How does a small protein grip a surface where nonpolar side chains lie among charged groups and exposed backbone? That is the problem posed by this site on the ribonuclease P protein component from a Chloroflexota bacterium. All structures here are computed, and every statement about binding is a prediction drawn from a modeled interface, not a measurement.

Target sequence: MPAFPTLRRRADFEAVVRSGSVSATRLLVLRARRTEGPTTRIGLATPASLGGAVERNRVRRRMRELVRARHGEMGAGWDLLMIMKPAAAAATYAELGAVLDSALARAGVLGE

Starting minibinder, 63 residues: SREFRVSDEEIKYALEKEGKLLGAKPKQIEKASKKFREFLRKYKTLSVENVAFMVLLKVMNED

Predicted starting complex, target first:
Amino acid sequence: MPAFPTLRRRADFEAVVRSGSVSATRLLVLRARRTEGPTTRIGLATPASLGGAVERNRVRRRMRELVRARHGEMGAGWDLLMIMKPAAAAATYAELGAVLDSALARAGVLGE
Amino acid sequence: SREFRVSDEEIKYALEKEGKLLGAKPKQIEKASKKFREFLRKYKTLSVENVAFMVLLKVMNED
């Protein structure tokens, strides 16, 4: 499956922080902002407090896969910032998917 | 200019609130408080609470 667009520009990151909604779960915090853009762009942060590089990279890979599987349904017009919490290092793939779906639904990015 | 108008009490409250949201450790909150006014200068258009989010994210991403 193709890669998804990422949130790279500092001004766009700041806009999500400034005006995006906040949906907190046990394993991640989602900030979501509507845009006029042609795609949905995603910034994923795996802070050092998650653990060492191996653990952070595993969480990042799992989250990128979960996002990729859902990206087509998100449509256009979102900037999303996902911050993984320390508890995510011990979470199962299924738990990560469930909290991602819950956060996306609460933010209005996906239905239900 | 704003960096001098925000009280230490406002900074503490914002960091405690955002720190709980992000799962920050007490040492990270203390480091963030020391950097807070620098971040107020840098992020002039963000609310005090959103500056707290930014400084905590920075500190939590450091070893």

Each candidate makes substitutions in the template, the best binder so far.

Q: Binder L21, in helix 1, rests on target V29, while K35 has no steady contact. What do L21M and K35L do?

A: The candidate is predicted to bind more tightly and becomes the template. M21 reaches target V22, A24 and V29 and forms a backbone hydrogen bond with target K85. Flexible methionine may cover these nonpolar strand residues better, though K35L could contribute.

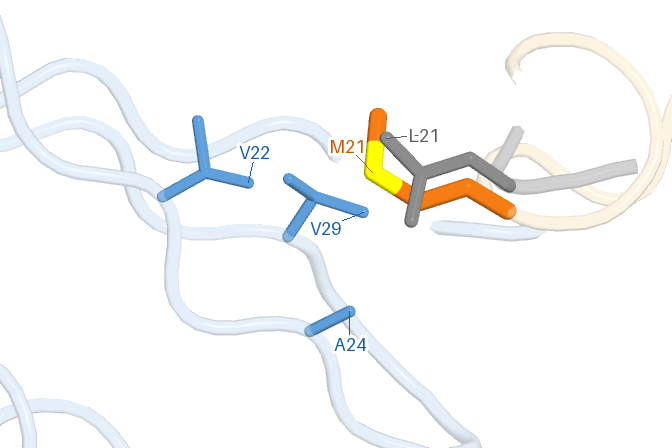
L21M is shown with target V22, A24 and V29, with the old side chain gray, the new orange and target residues blue. In every panel, a dashed line is a polar contact in that particular model; the description keeps to bonds found in a majority of the models.

Q: Binder N61, in helix 3, hydrogen-bonds to the backbone of target A48. What follows from N61D?

A: Predicted binding is stronger, and D61 is kept. It retains that bond and adds packing against target P47, while binder Q28 and M60 gain hydrogen bonds to target S49. Aspartate seems to seat the binder better against this loop.

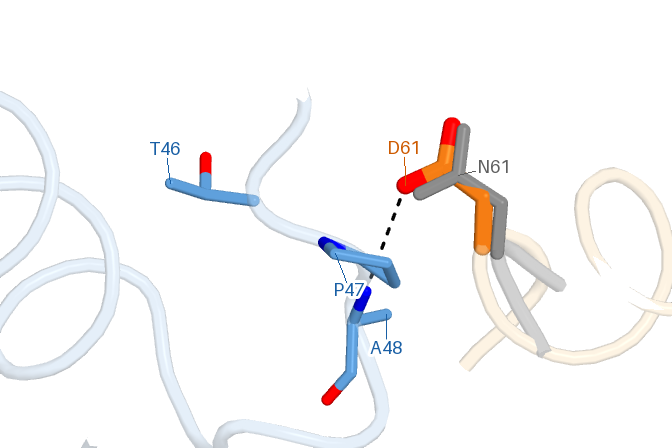
N61D is shown with target T46, P47 and A48.

Q: Binder E18 grazes target R31. N50, in helix 3, lies against target V17 and hydrogen-bonds to its backbone and to R31. How do E18Q and N50G fare?

A: Predicted binding is about unchanged, so the template stays. Q18 still grazes target R31, G50 only brushes target V17, and binder K42 now meets target R10. The asparagine's hydrogen bonds appear dispensable, unless the other changes compensate.

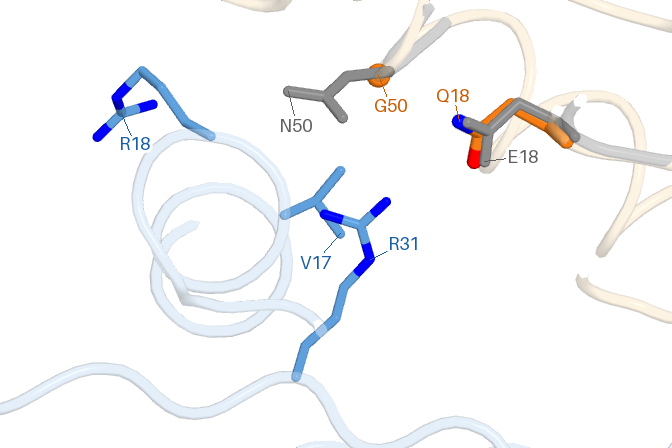
N50G and E18Q are shown with target V17, R18 and R31.

Q: Binder M54, in helix 3, covers target F13 and V17, and E62 skims target A48. What about M54E with E62N?

A: The pair is predicted to be severely damaging, and no reliable bound arrangement emerges. Burying a carboxylate against nonpolar residues is the likely cost, although M54E is not tested alone.

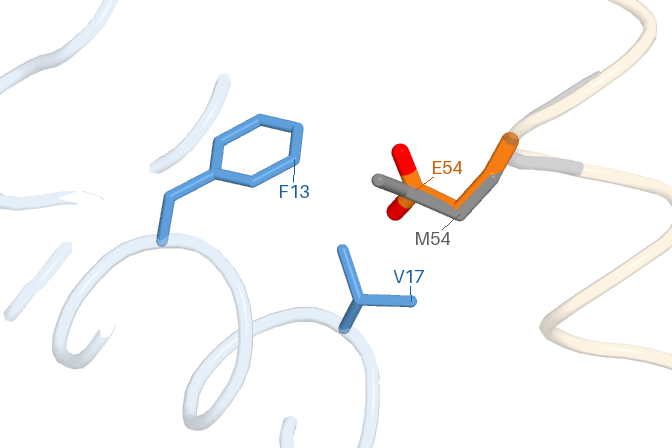
M54E is overlaid on the template's pose beside target F13 and V17.

Q: Binder loop residue Y43 touches target E14, and D61 engages target P47 and A48. What do Y43W and D61N change?

A: This candidate is predicted to bind more weakly. W43 touches target R10 and E14, but N61 only skims the target loop, and two hydrogen bonds to target S49 disappear. Undoing N61D plausibly explains the loss.

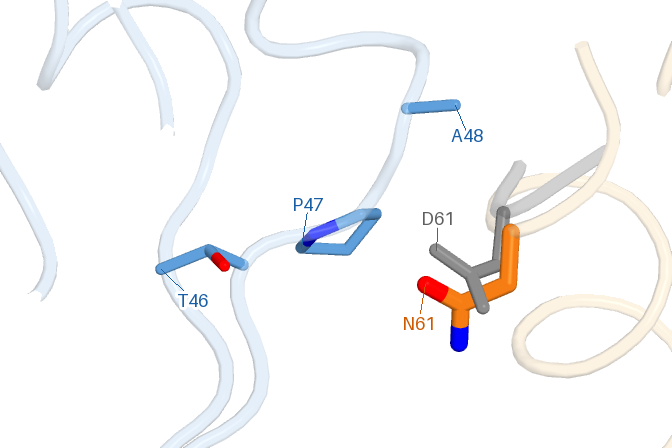
D61N is shown with target T46, P47 and A48.

Q: Binder D8 has no steady contact. What if D8E accompanies N50G, which again removes the side chain bonded to target V17 and R31?

A: The pair is predicted to be tolerated, without gain, and is not kept. G50 brushes target V17, and binder E18 forms a salt bridge with target R31, perhaps offsetting the lost bonds.

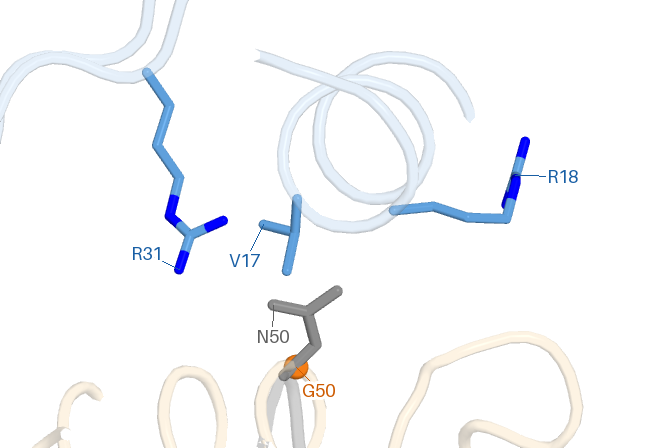
N50G is shown with target V17, R18 and R31.

Q: In binder helix 1, Y13 lacks a steady contact and E18 grazes target R31. What comes of Y13E with E18Q?

A: Together they are predicted to be advantageous, and both enter the template. Neither new residue steadily touches the target, and binder M60 loses a hydrogen bond to target S49, so the contacts do not explain the gain.

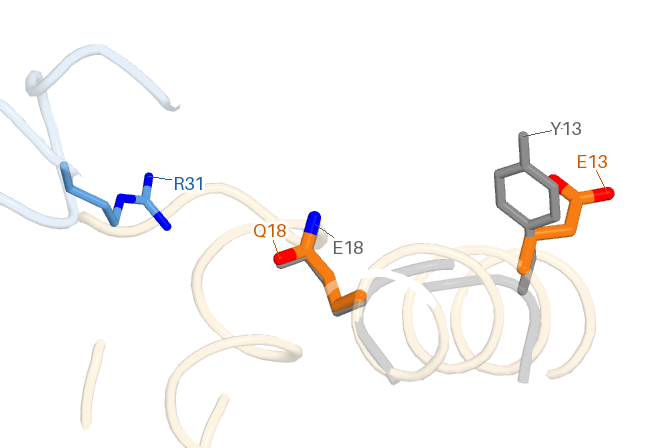
E18Q and Y13E are shown with target R31.

Q: Binder N50 still bonds to target V17 and R31. How does N50V compare?

A: Predicted binding is far weaker, with no dependable placement of the binder. Since glycine is tolerated, lost hydrogen bonds are an unlikely explanation. Valine's branched, nonpolar bulk may fit poorly beside the target's backbone and arginine.

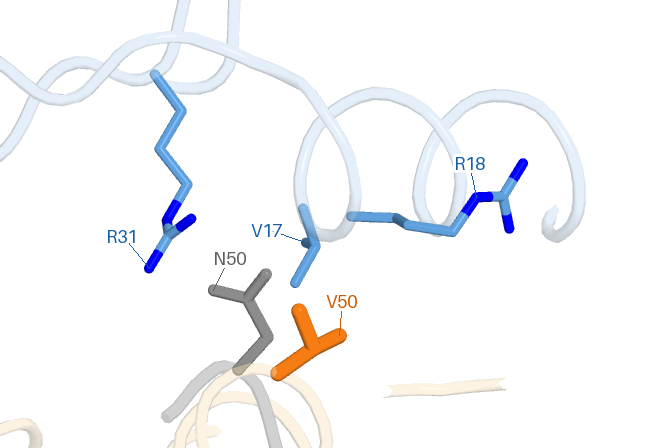
N50V is shown with target V17, R18 and R31.

Q: Binder loop residue L46 leans on target V17 and R18, and L57, in helix 3, on target I83. What do L46H and L57A do?

A: They are predicted to destabilize the complex greatly. H46 has no steady contact, A57 meets target K85 instead, and the binder loses contacts to target F13, R18 and S49. Giving up two leucines' packing probably shifts the binder.

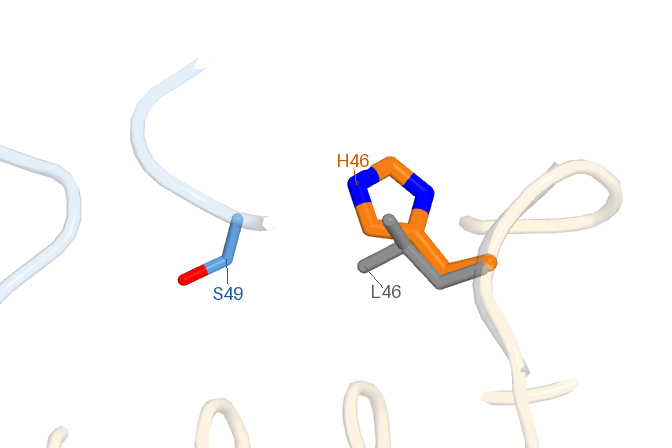
L46H is shown near target S49, with the template overlaid on the new pose.

Q: Binder L22, in helix 1, sits against target I83, and terminal D63 skims target A48. What happens with L22F and D63R?

A: The candidate is predicted to bind much more weakly. F22 still meets target I83, but binder M21, Q28 and F53 lose contacts, and R63 approaches target R56. Crowding and charge repulsion may both contribute.

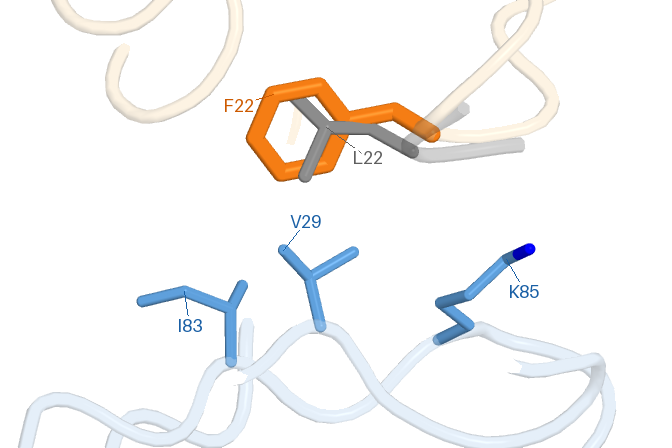
L22F is shown with target V29, I83 and K85.

Q: Binder F53, in helix 3, spans target V17, R31 and I83, while L46 touches target V17 and R18. How do L46K and F53D fare?

A: Predicted binding is much weaker, and the model finds no convincing complex. Both substitutions put charges in place of nonpolar packing, so either could be responsible.

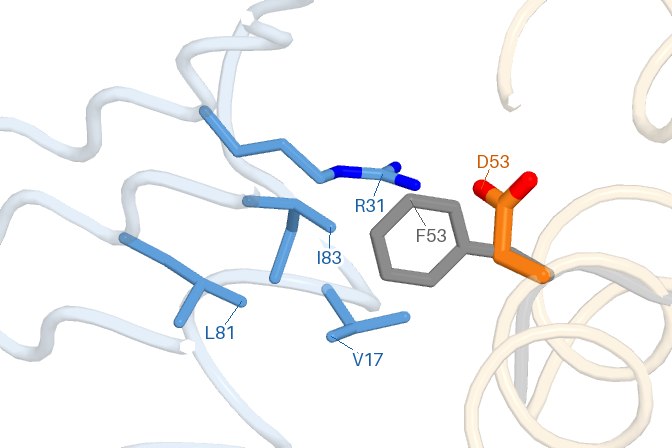
F53D is overlaid on the template's pose beside target V17, R31, L81 and I83.

Q: What does L22F do alone, replacing the binder leucine against target I83?

A: It is predicted to be highly damaging even without D63R. F22 keeps that contact, but binder Q28 loses its bond to target S49. The larger, rigid ring may push the binder out of position.

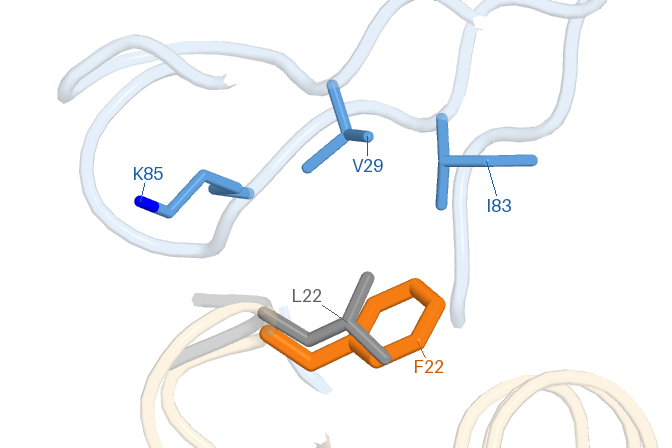
L22F is shown with target V29, I83 and K85.

Q: Binder F53 contacts target V17, R31 and I83, and E62 brushes target A48. What follows from F53M with E62I?

A: The pair is predicted to destabilize the complex sharply, leaving no trustworthy bound structure. Methionine may lack the flat shape this spot suits, though E62I could share the blame.

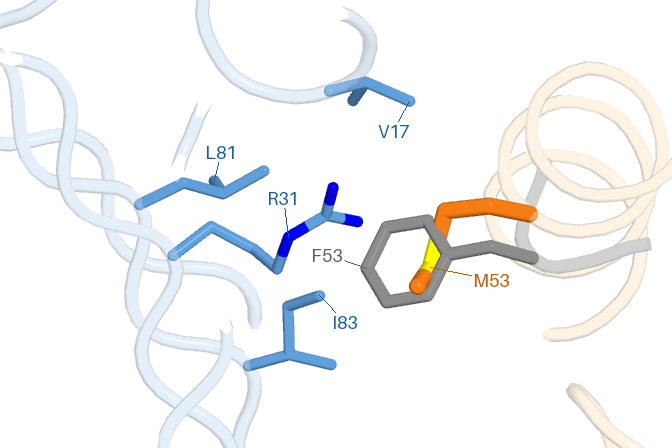
F53M is shown with target V17, R31, L81 and I83.

Q: Binder Y43 touches target E14, and F53 bridges target V17, R31 and I83. What about Y43A with F53W?

A: This candidate is predicted to bind far more weakly, and its placement is uncertain. Tryptophan may be too large, the tyrosine's packing may be missed, or both.

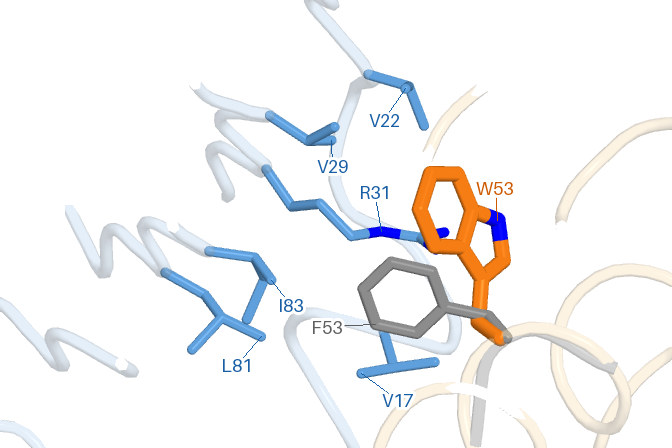
F53W is overlaid on the template's pose beside target V17, R31, L81 and I83.

Q: Binder L57 rests on target I83. What does L57R do?

A: Predicted binding is far weaker. R57 touches target F13 and I83, while binder M60 loses contact with target P86. Holding a charge against nonpolar residues probably costs more than the added contact returns.

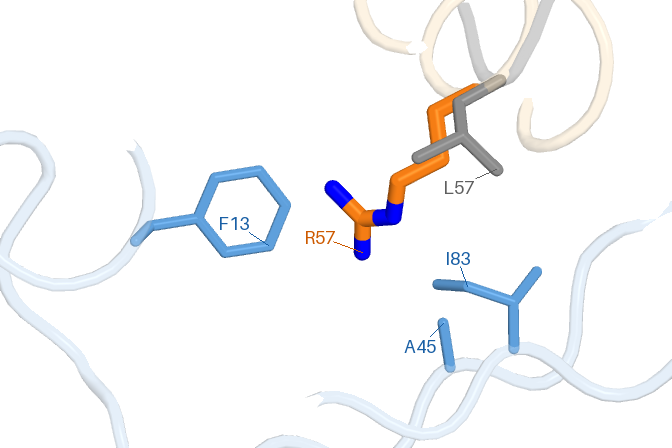
L57R is shown with target F13, A45 and I83.

Q: Binder M21 covers target V22, A24 and V29, and L22 meets target I83. How do M21F and L22E fare?

A: They are predicted to be severely damaging, with no credible bound arrangement. Glutamate against isoleucine is a likely penalty, and a rigid ring may also fit worse than methionine.

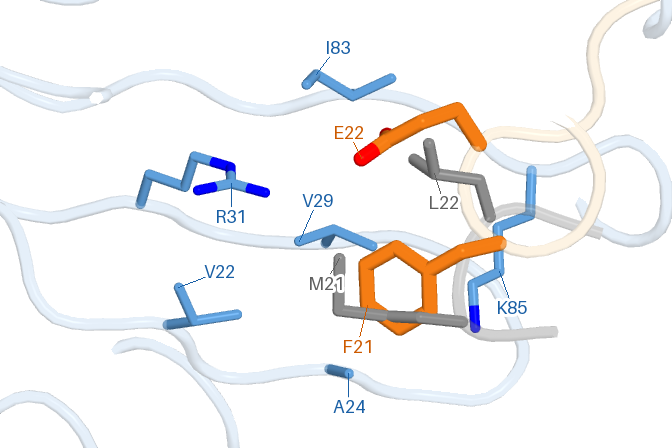
M21F and L22E are shown with target V22, A24, V29 and I83.

Q: Binder L46 lies against target V17 and R18, and D63 grazes target A48. What comes of L46R with D63G?

A: The candidate is predicted to bind much more weakly. G63 still grazes target A48, but R46 has no steady contact. Binder N50 gains a bond to the backbone of target R18, while binder T45 and F53 lose contacts. As with histidine and lysine here, lost nonpolar packing is a plausible cause.

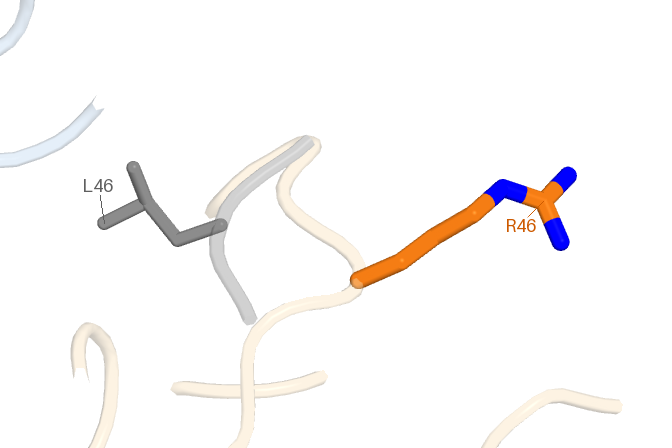
L46R is shown with the template overlaid on the new pose and no target residue drawn.

The best design carries Y13E, E18Q, L21M, K35L and N61D, and is predicted to bind far more tightly than the start.

Final sequence: SREFRVSDEEIKEALEKQGKMLGAKPKQIEKASKLFREFLRKYKTLSVENVAFMVLLKVMDED

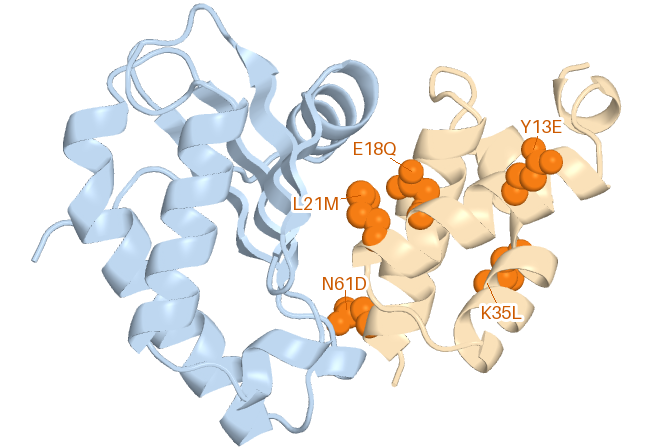
The final complex is shown with the target pale blue, the binder pale orange and substituted side chains as orange spheres.

For this target, the predictions favor a closely fitted nonpolar core. Binder M21 covers target V22, A24 and V29, leucines at binder 22 and 57 meet target I83, and binder L46, F53 and M54 surround target V17. At the edges they favor polar links: binder D61 and Q28 and the M60 backbone to the target loop around A48 and S49, and binder T45 to target R18. Binder position 50 accepts asparagine or glycine, but not valine. The predictions argue against charges in the core, a ring at binder 22 and replacements for binder L46 or F53, though much of that evidence comes from paired substitutions.